Designing a minibinder against an N-acetyltransferase domain-containing protein

A lone tryptophan sits among the arginines and prolines of the binding site on this target, an N-acetyltransferase domain-containing protein. The site is made mostly of loops, and the binder is a helical protein of 83 residues. Every structure and outcome here is computed, and none has been confirmed by experiment.

Target sequence: MRDLRNYKVEAPGPVTLRGRFVTLEPYEAGRHLEPLWEGLGGMGVNQLTRYFPNDDFAGIDDFGAWLEKARTQSNFVTLVFRDNISGRIVGMASYMRPDPKNGVVEVGSVAHGPDVQRSPLTTEAHYLMARHVFEDLGYRRYEWKCHNENEASKRSAVRYGFTFEGVFRQHVISKGANRDTAWFSMIDSEWPVLKQALEAWLAPANFEPDGSQKRRLEDIRSELSQGAAA

Starting binder: SDDDDDMGYLYSLLSDEDARLARAFMKRLYALYQSGEITAEEYLKINYMFRREGKRAAASGQAGAFFSIDNDDLIEAFLDRLR

This is the structural model for those sequences.
């Protein structure tokens, strides 16, 4: 049995994570506010964040104030997604609510702009964030939480390899209404298989000559898990 | 929004002729990768650019113009952006 008596990790800090399609950069208002606002679709950002607990943004200044409050008052570490080919900022996600004593952290405030819908770029971004947590920081548990009505977020969590753990009924009040919260997680013992699946999905071998995808990420993961158990 | 990236979705947006041209592009790109004329990184990045530009062209009514570009000319244009 693993002895965790002296287990300790550092909270995530500002970090740059470099991938094939995407580079994740720590949000800096002077550099990133305008490109991020535009990359998320300007006022269209309110559709992307409709399940976030904040009210709709009135404009870019309101959005910037919200990001600054998240950083300074809630200790979010927001990473912006830079498309390596276009150089544009196309998305964001944050590390949230670290508990270094127990090796637990959440990814949240996820927004993917219109240019990266149905794109391998966002899958790579989430691979890089999980890899950093488990391999660089040594975390034990990585959480994904969303409004229980947010079916798209639930599908993303399952697709990326998070395990559904339950629904916290009447968890919070959000936008003046009840929010039940769906809870998902990855744990460190699962990461080697999840990593292998994500890397296989992103590789050239996963494409047919006509560009069609050979295998879905969930199917790759399922096959790797069954092979390990057999 | 976080669904797998799927060429089937792109093909569903296209006329039969434009879908045929898109498949021809992808097959040519794959052949260059298999022969070693482009790297795995170049293959993946051009695959990404083609899908993105193709979806934008379809959404803007420009699919015919985009998919009619000579495959080797378009591949070279994408390579120039990467190199």
């Amino acid at each position: 049995m693993r002895d965790l008596r002296n287990y300790k990790v550092e909270a995530p800090g500002p970090v740059t994570l470099r991938g094939r399609f995407v580079t994740l950069e720590p949000y800096e208002a002077g550099r990133h506010l305008e490109p991020l606002w535009e990359g998320l679709g300007g006022m269209g950002v309110n559709q992307l964040t409709r399940y976030f607990p904040n009210d709709d943004f009135a404009g870019i200044d309101d959005f910037g104030a919200w990001l600054e409050k998240a950083r300074t008052q809630s200790n979010f570490v927001t990473l912006v997604f830079r498309d390596n080919i276009s150089g544009r900022i196309v998305g964001m996600a944050s590390y949230m609510r670290p508990d270094p004593k127990n090796g637990v952290v959440e990814v949240g405030s996820v927004a993917h702009g219109p240019d990266v819908q149905r794109s391998p770029l966002t899958t790579e971004a989430h691979y890089l964030m999980a890899r950093h947590v488990f391999e660089d920081l040594g975390y034990r548990r990585y959480e994904w939480k969303c409004h229980n009505e947010n079916e798209a977020s639930k599908r993303s969590a399952v697709r990326y390899g998070f395990t559904f753990e339950g629904v916290f009924r009447q968890h919070v009040i959000s936008k003046g209404a009840n929010r039940d919260t769906a809870w998902f997680s990855m744990i460190d013992s699962e990461w080697p298989v999840l990593k292998q699946a994500l890397e296989a999905w992103l590789a050239p071998a996963n494409f047919e000559p006509d560009g069609s995808q050979k295998r879905r990420l969930e199917d790759i993961r399922s096959e790797l898990s069954q092979g390990a158990a057999a | 929004s976080d669904d797998d990236d799927d060429m089937g979705y792109l093909y569903s947006l296209l006329s039969d002729e434009d879908a045929r041209l898109a498949r021809a592009f992808m097959k040519r790109l794959y052949a260059l990768y298999q022969s070693g004329e482009i790297t795995a990184e170049e293959y993946l990045k051009i695959n990404y650019m083609f899908r993105r530009e193709g979806k934008r062209a379809a959404a803007s009514g420009q699919a015919g113009a985009f998919f009619s570009i000579d495959n080797d000319d378009l591949i070279e244009a994408f390579l120039d952006r990467l190199r």

At the start, the binder's acidic N-terminus lies by that tryptophan, W201, and by target R118 and R159. Binder helix 2 follows the target's P209 to G211 loop, while helix 3 crosses target R20, F21, D83 and I85. All mutations are in the binder, and each mutant is made from and compared with the best design so far.

1. True or false: would the N47D and L82F mutant outperform the starting design? False, it is predicted to do far worse. Beforehand, N47 in helix 3 only grazes target F207, and L82 in helix 5 grazes target I85. The mutant cannot be placed reliably on the target, so its contacts offer no explanation. A charge beside the nonpolar F207 may be costly, but neither mutation is tested alone. Both are dropped.

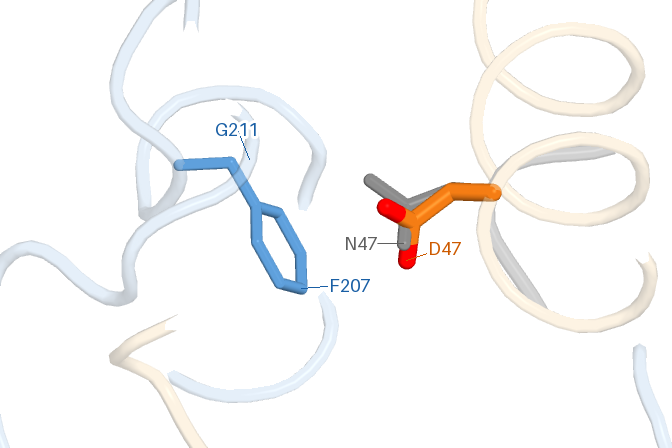
N47D, laid onto the earlier design's pose near target F207 and G211, with the old side chain gray, the new one orange and target residues blue. These views use one predicted model apiece and draw its polar contacts as dashes; some don't hold up in repeat predictions, and the text doesn't count them.

2. Which word fits the E41D mutant's predicted binding, stronger or weaker? Stronger, by a wide margin. E41 in helix 3 lies against target R20 and forms a salt bridge with it. Aspartate, a methylene shorter, gives up the packing and keeps the bridge. The shorter acid may suit the spacing better and lose less freedom on pairing. E41D is carried forward.

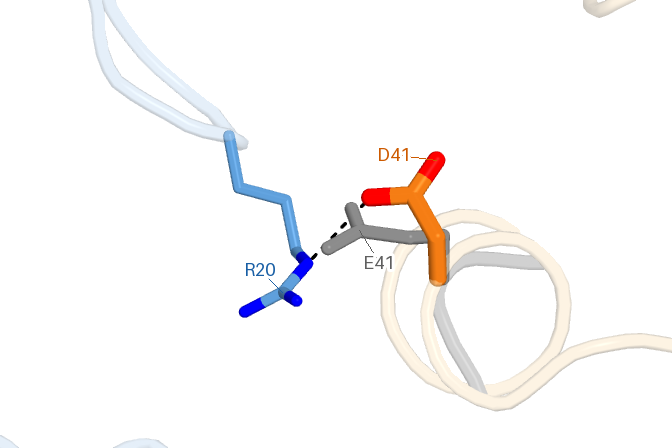
E41D beside target R20.

3. Do D6P and K27R together hurt or help binding? They help greatly, as modelled. D6, at the start of helix 1, only brushes target R118, whereas proline rests against R118, S119 and P120. In helix 2, R27 keeps the lysine's backbone hydrogen bond with target P209 and its contact with D210, and adds packing against P209. Proline often suits a helix's first turn and may steady this one, though the credit cannot be divided. Both mutations are kept.

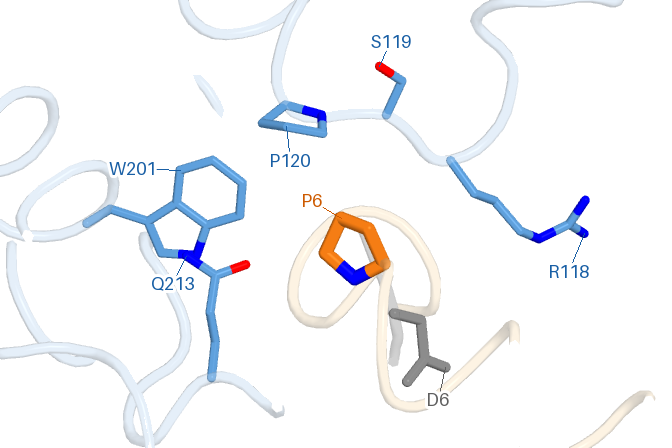
D6P with target R118, S119, P120, W201 and Q213.

4. Would D41E with Y48I give the target a stronger partner than the best design so far? No, a weaker one is predicted. Y48 in helix 3 nestles among target F21, D83, I85, P120 and L121 and hydrogen-bonds to D83. Isoleucine loses both D83 and L121. The restored E41 touches target R20 but lacks the aspartate's salt bridge. Since glutamate is already known to fare worse there, the cost of Y48I itself is uncertain. Neither is kept.

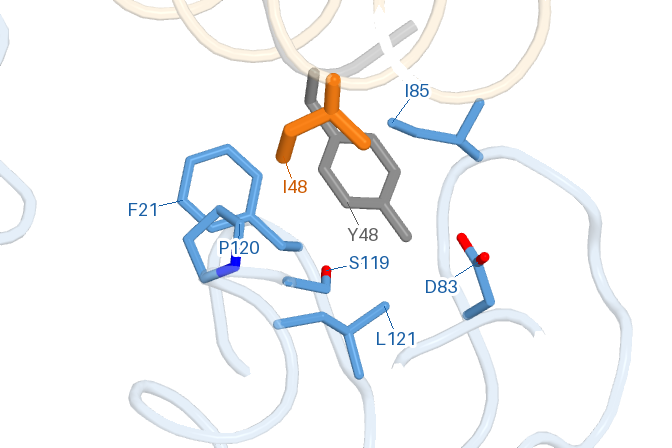
Y48I among target F21, D83, I85, P120 and L121.

5. What is the verdict on R23T? Unfavorable, with much weaker computed binding. R23 in helix 2 lies along target D210 and forms a salt bridge with it. Threonine, short and neutral, scarcely reaches that aspartate, and binder D4 and D5 also lose hydrogen bonds to the target. D210 appears to need a long, positively charged partner, so R23 stays.

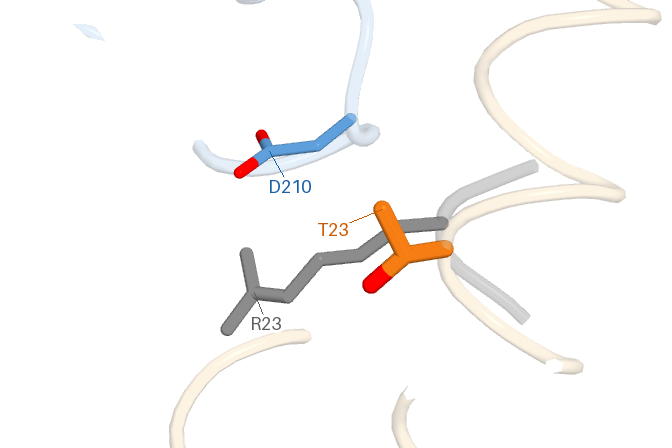
R23T opposite target D210.

6. True or false: would the Y30H mutant outperform the best design so far? False, the two are predicted to roughly tie. Tyrosine and histidine at this helix 2 position both rest against target P209. Aromatic faces pair well with proline, which suggests that either ring will serve and the hydroxyl matters little. Y30 is retained.

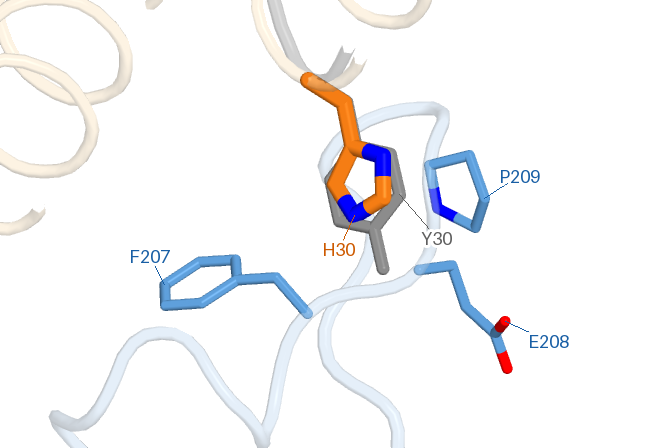
Y30H near target F207, E208 and P209.

7. Is binding stronger or weaker with D5A and L82M? Much weaker, by prediction. D5 in the N-terminal loop touches target S212 and hydrogen-bonds to the backbone of Q213. Alanine offers only a bond from its own backbone to Q213. M82 loses the leucine's faint contact with target I85, and binder P6 and R51 come away from target S119. A loosened N-terminus is a plausible cause, but L82M may contribute. Both are discarded.

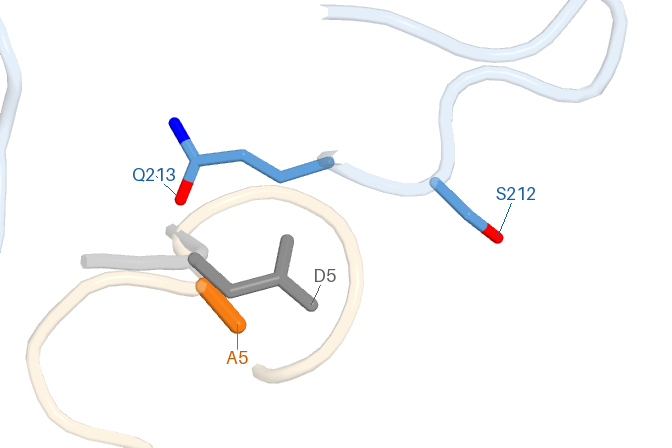
D5A beside target S212 and Q213.

8. Does M7V hurt or help? It hurts the modelled binding. Methionine and valine in helix 1 both meet target G211, so that contact does not explain the difference. Valine is shorter and branches close to the backbone, which helices tolerate less well. It may shift the neighboring loop, where binder D5 loses target S212. M7 stays.

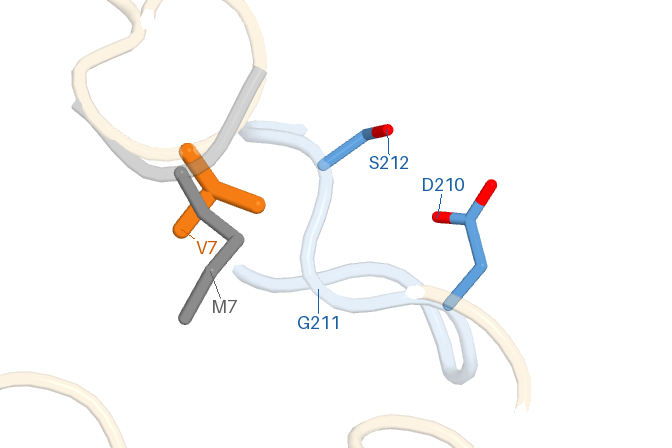
M7V against target D210, G211 and S212.

9. Could S1N give the target a stronger partner? No, an about equivalent one is expected. The terminal serine skims target R159 and R216, and asparagine skims only R159. This end of the chain seems too lightly engaged for a swap between small polar residues to matter. S1 is retained.

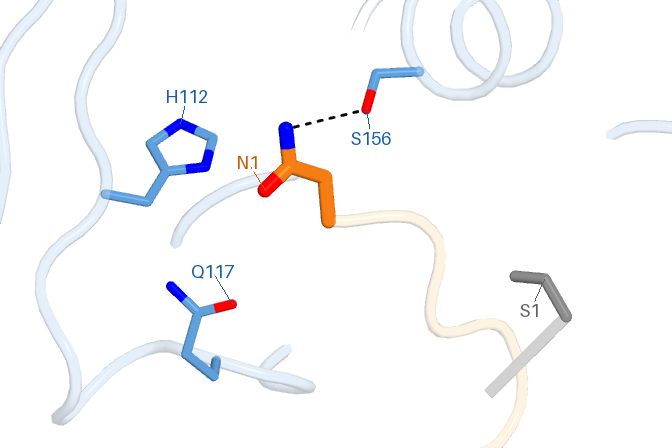
S1N, with the old binder laid onto the new pose and target H112, Q117 and S156 drawn.

10. What is the verdict on P6Q with Y9D? Unfavorable, as predicted binding weakens. In helix 1, P6 covers target R118, S119 and P120, while glutamine reaches only P120. Y9 leans on target R118, but aspartate makes no lasting contact despite its opposite charge. This stretch of the target may prefer rings to lie against, although the two effects cannot be separated. Neither mutation is kept.

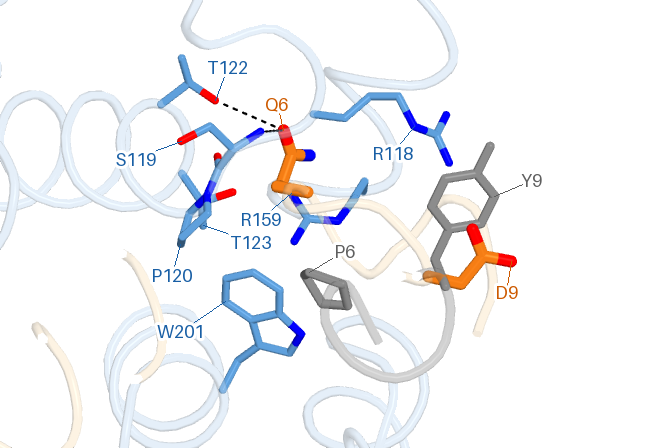
P6Q and Y9D, with the old binder laid onto the new pose, near target R118, S119, P120 and W201.

11. True or false: would the M26L mutant beat the best design so far? False, it is expected to underperform. Both side chains sit against target D210 and G211 from helix 2, so the local contacts leave the result unexplained. Farther off, binder D4 loses its backbone bond to target W201 and its salt bridge with R216. Branched leucine may seat the binder differently from flexible methionine. M26 stays.

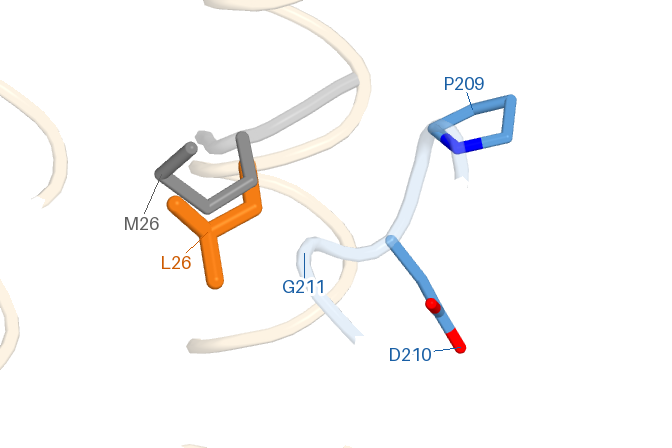
M26L against target P209, D210 and G211.

12. Which describes the S1D mutant's binding, stronger or weaker? Neither, it is computed to be about equal. Serine lies at the fringe of target R159 and R216, and aspartate merely brushes R216 without forming a salt bridge. An extra negative charge near arginines apparently earns little when it stays unpaired. S1 remains.

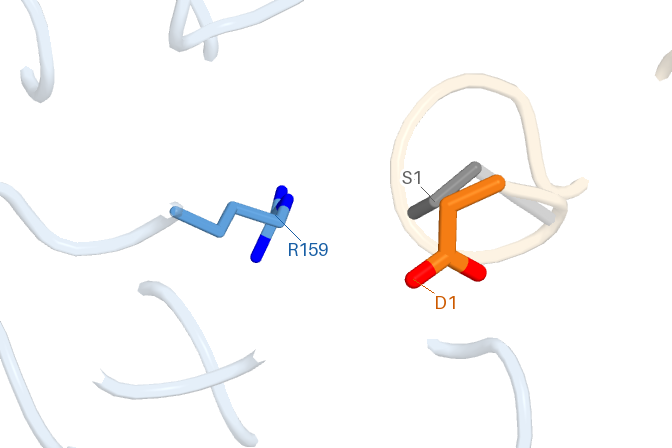
S1D near target R159.

13. Do A40T and R52P hurt or help? They hurt badly in the prediction. T40 settles against target P204, which alanine hardly reaches. However, R52 forms a salt bridge with target D83, and proline holds no stable contact in its place. Proline also lacks the amide hydrogen needed within helix 3, making R52P the likelier culprit, though it is not tested alone. Both are dropped.

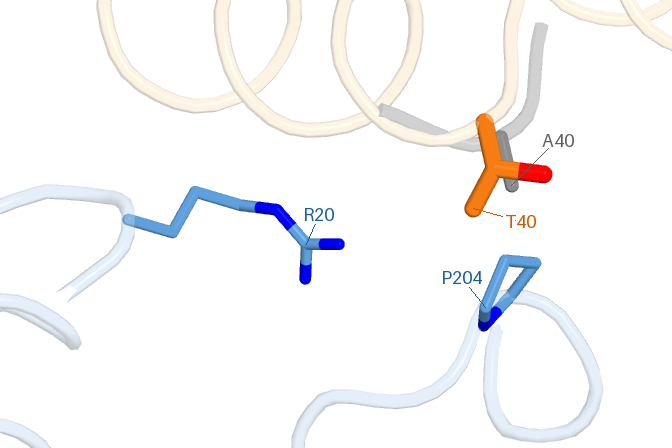
A40T near target R20 and P204.

14. Would D4F with R51F make a stronger partner for the target? Yes, a stronger one is predicted. D4 forms salt bridges with target R159 and R216 and hydrogen bonds with W201 and L217, but sits near the like-charged E218. F4 instead lies against target R118, S119, R159 and W201, with a backbone bond to Q213, while binder D3 takes over the bridge to target R216. In helix 3, F51 keeps the arginine's contact with target S119 and adds R118. Aromatic packing may repay the lost polar bonds, but the gain belongs to the pair. Both are carried forward.

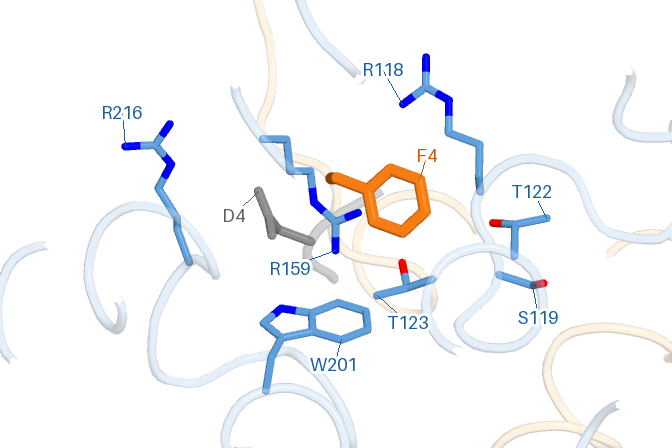
D4F among target R118, S119, R159, W201 and R216.

15. What is the verdict on D3N with D5N? Neutral, with modelled binding about unchanged. N3 still touches target R216 but trades the salt bridge for a backbone hydrogen bond to R118. N5 reproduces the aspartate's contacts with target S212 and Q213. Negative charge seems dispensable here when shape and hydrogen bonding remain, although opposing effects could cancel. The aspartates stay.

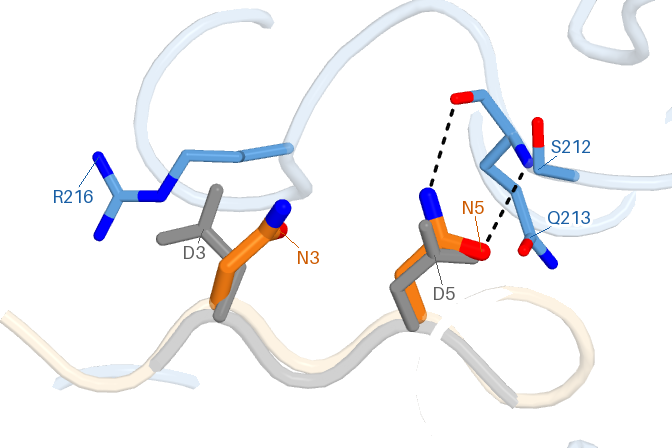
D3N and D5N with target S212, Q213 and R216.

16. True or false: would the R23H and N47L mutant outperform the best design so far? False, it is computed to fall short. H23 touches and hydrogen-bonds to target D210 but loses the arginine's salt bridge. L47 makes fuller contact with target F207 than asparagine does. Read alongside R23T, this points to the missing charge pair, without clearing N47L. Neither is kept.

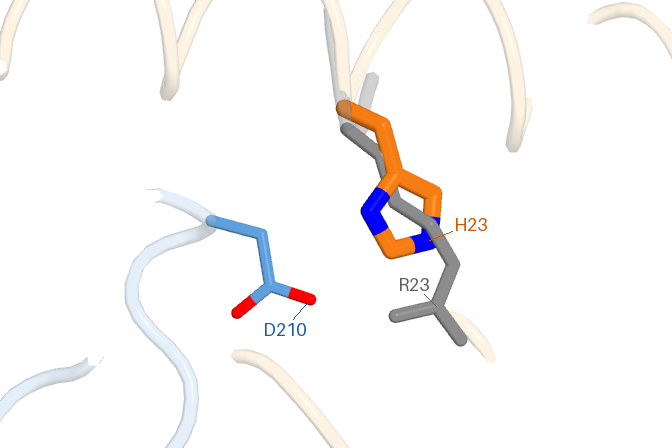
R23H opposite target D210.

17. Is binding stronger or weaker with K45E and F51Y? Weaker, as predicted. K45 in helix 3 spans target R20 and I85, whereas glutamate keeps only R20 and forms no salt bridge with it. Y51 retains the phenylalanine's packing and adds hydrogen bonds to the backbone of target Q117 and R118. Those bonds may not repay stripping water from the hydroxyl, or losing the lysine may dominate. Both are discarded.

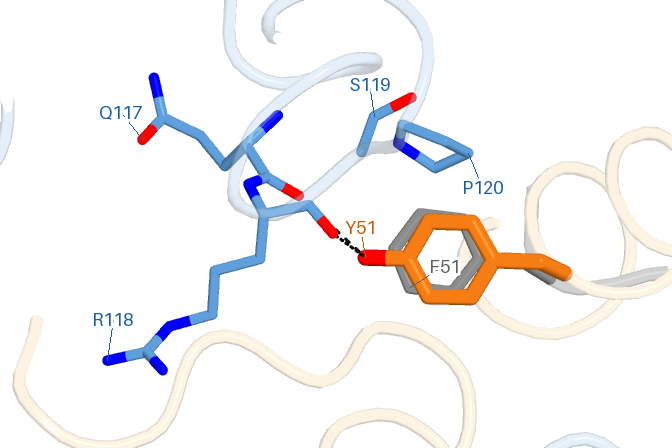
F51Y beside target Q117, R118, S119 and P120.

18. Does K45I hurt or help? It hurts the expected binding. Isoleucine touches target R20 and I85 just as lysine does, so its own contacts give no reason. As in the previous mutant, binder Y48 loses target S119. Lysine's long, flexible chain may help helix 3 sit well against the target. K45 stays.

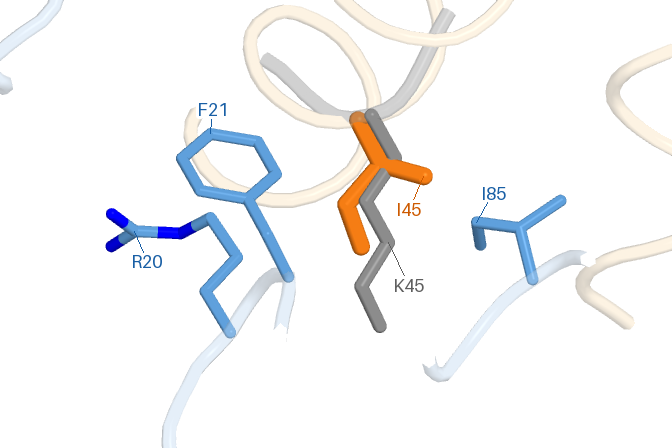
K45I with target R20, F21 and I85.

The best design overall is mutant 14, which carries D4F, D6P, K27R, E41D and R51F. It is predicted to bind far better than the start, and its interface is modelled with confidence.

Final binder: SDDFDPMGYLYSLLSDEDARLARAFMRRLYALYQSGEITADEYLKINYMFFREGKRAAASGQAGAFFSIDNDDLIEAFLDRLR

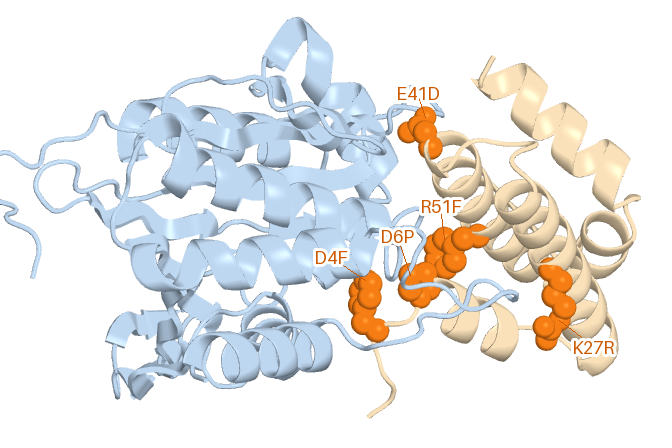
The whole final complex, with the target pale blue, the binder pale orange and the side chains that differ from the start as orange spheres.

The predictions favor a binder that meets the target's charges with side chains of suitable reach. The clearest cases are arginine at binder position 23 for target D210, and aspartate at 41, in preference to glutamate, for target R20. Binder R52 also pairs with target D83 and D115. Along helix 3, binder Y43, L44, Y48 and M49 cover the target's nonpolar F21, I85, P120, P204 and F207.

Around target R118 to P120 and W201, the predictions favor rings, namely binder F4, P6, Y9 and F51, although this evidence comes from paired mutations. Along the target's P209 to Q213 loop, they favor methionine at binder positions 7 and 26, and accept tyrosine or histidine at 30. Arginine at 27 and aspartate or asparagine at 5 also appear to fit there. Position 1 makes little difference.

The predictions argue against shortening or neutralizing binder R23, and against branched replacements for M7, M26 and K45, even when these touch the same target residues. With less certainty, they also discourage proline within helix 3, an acid at 47, alanine at 5 and the loss of the tyrosine at 48.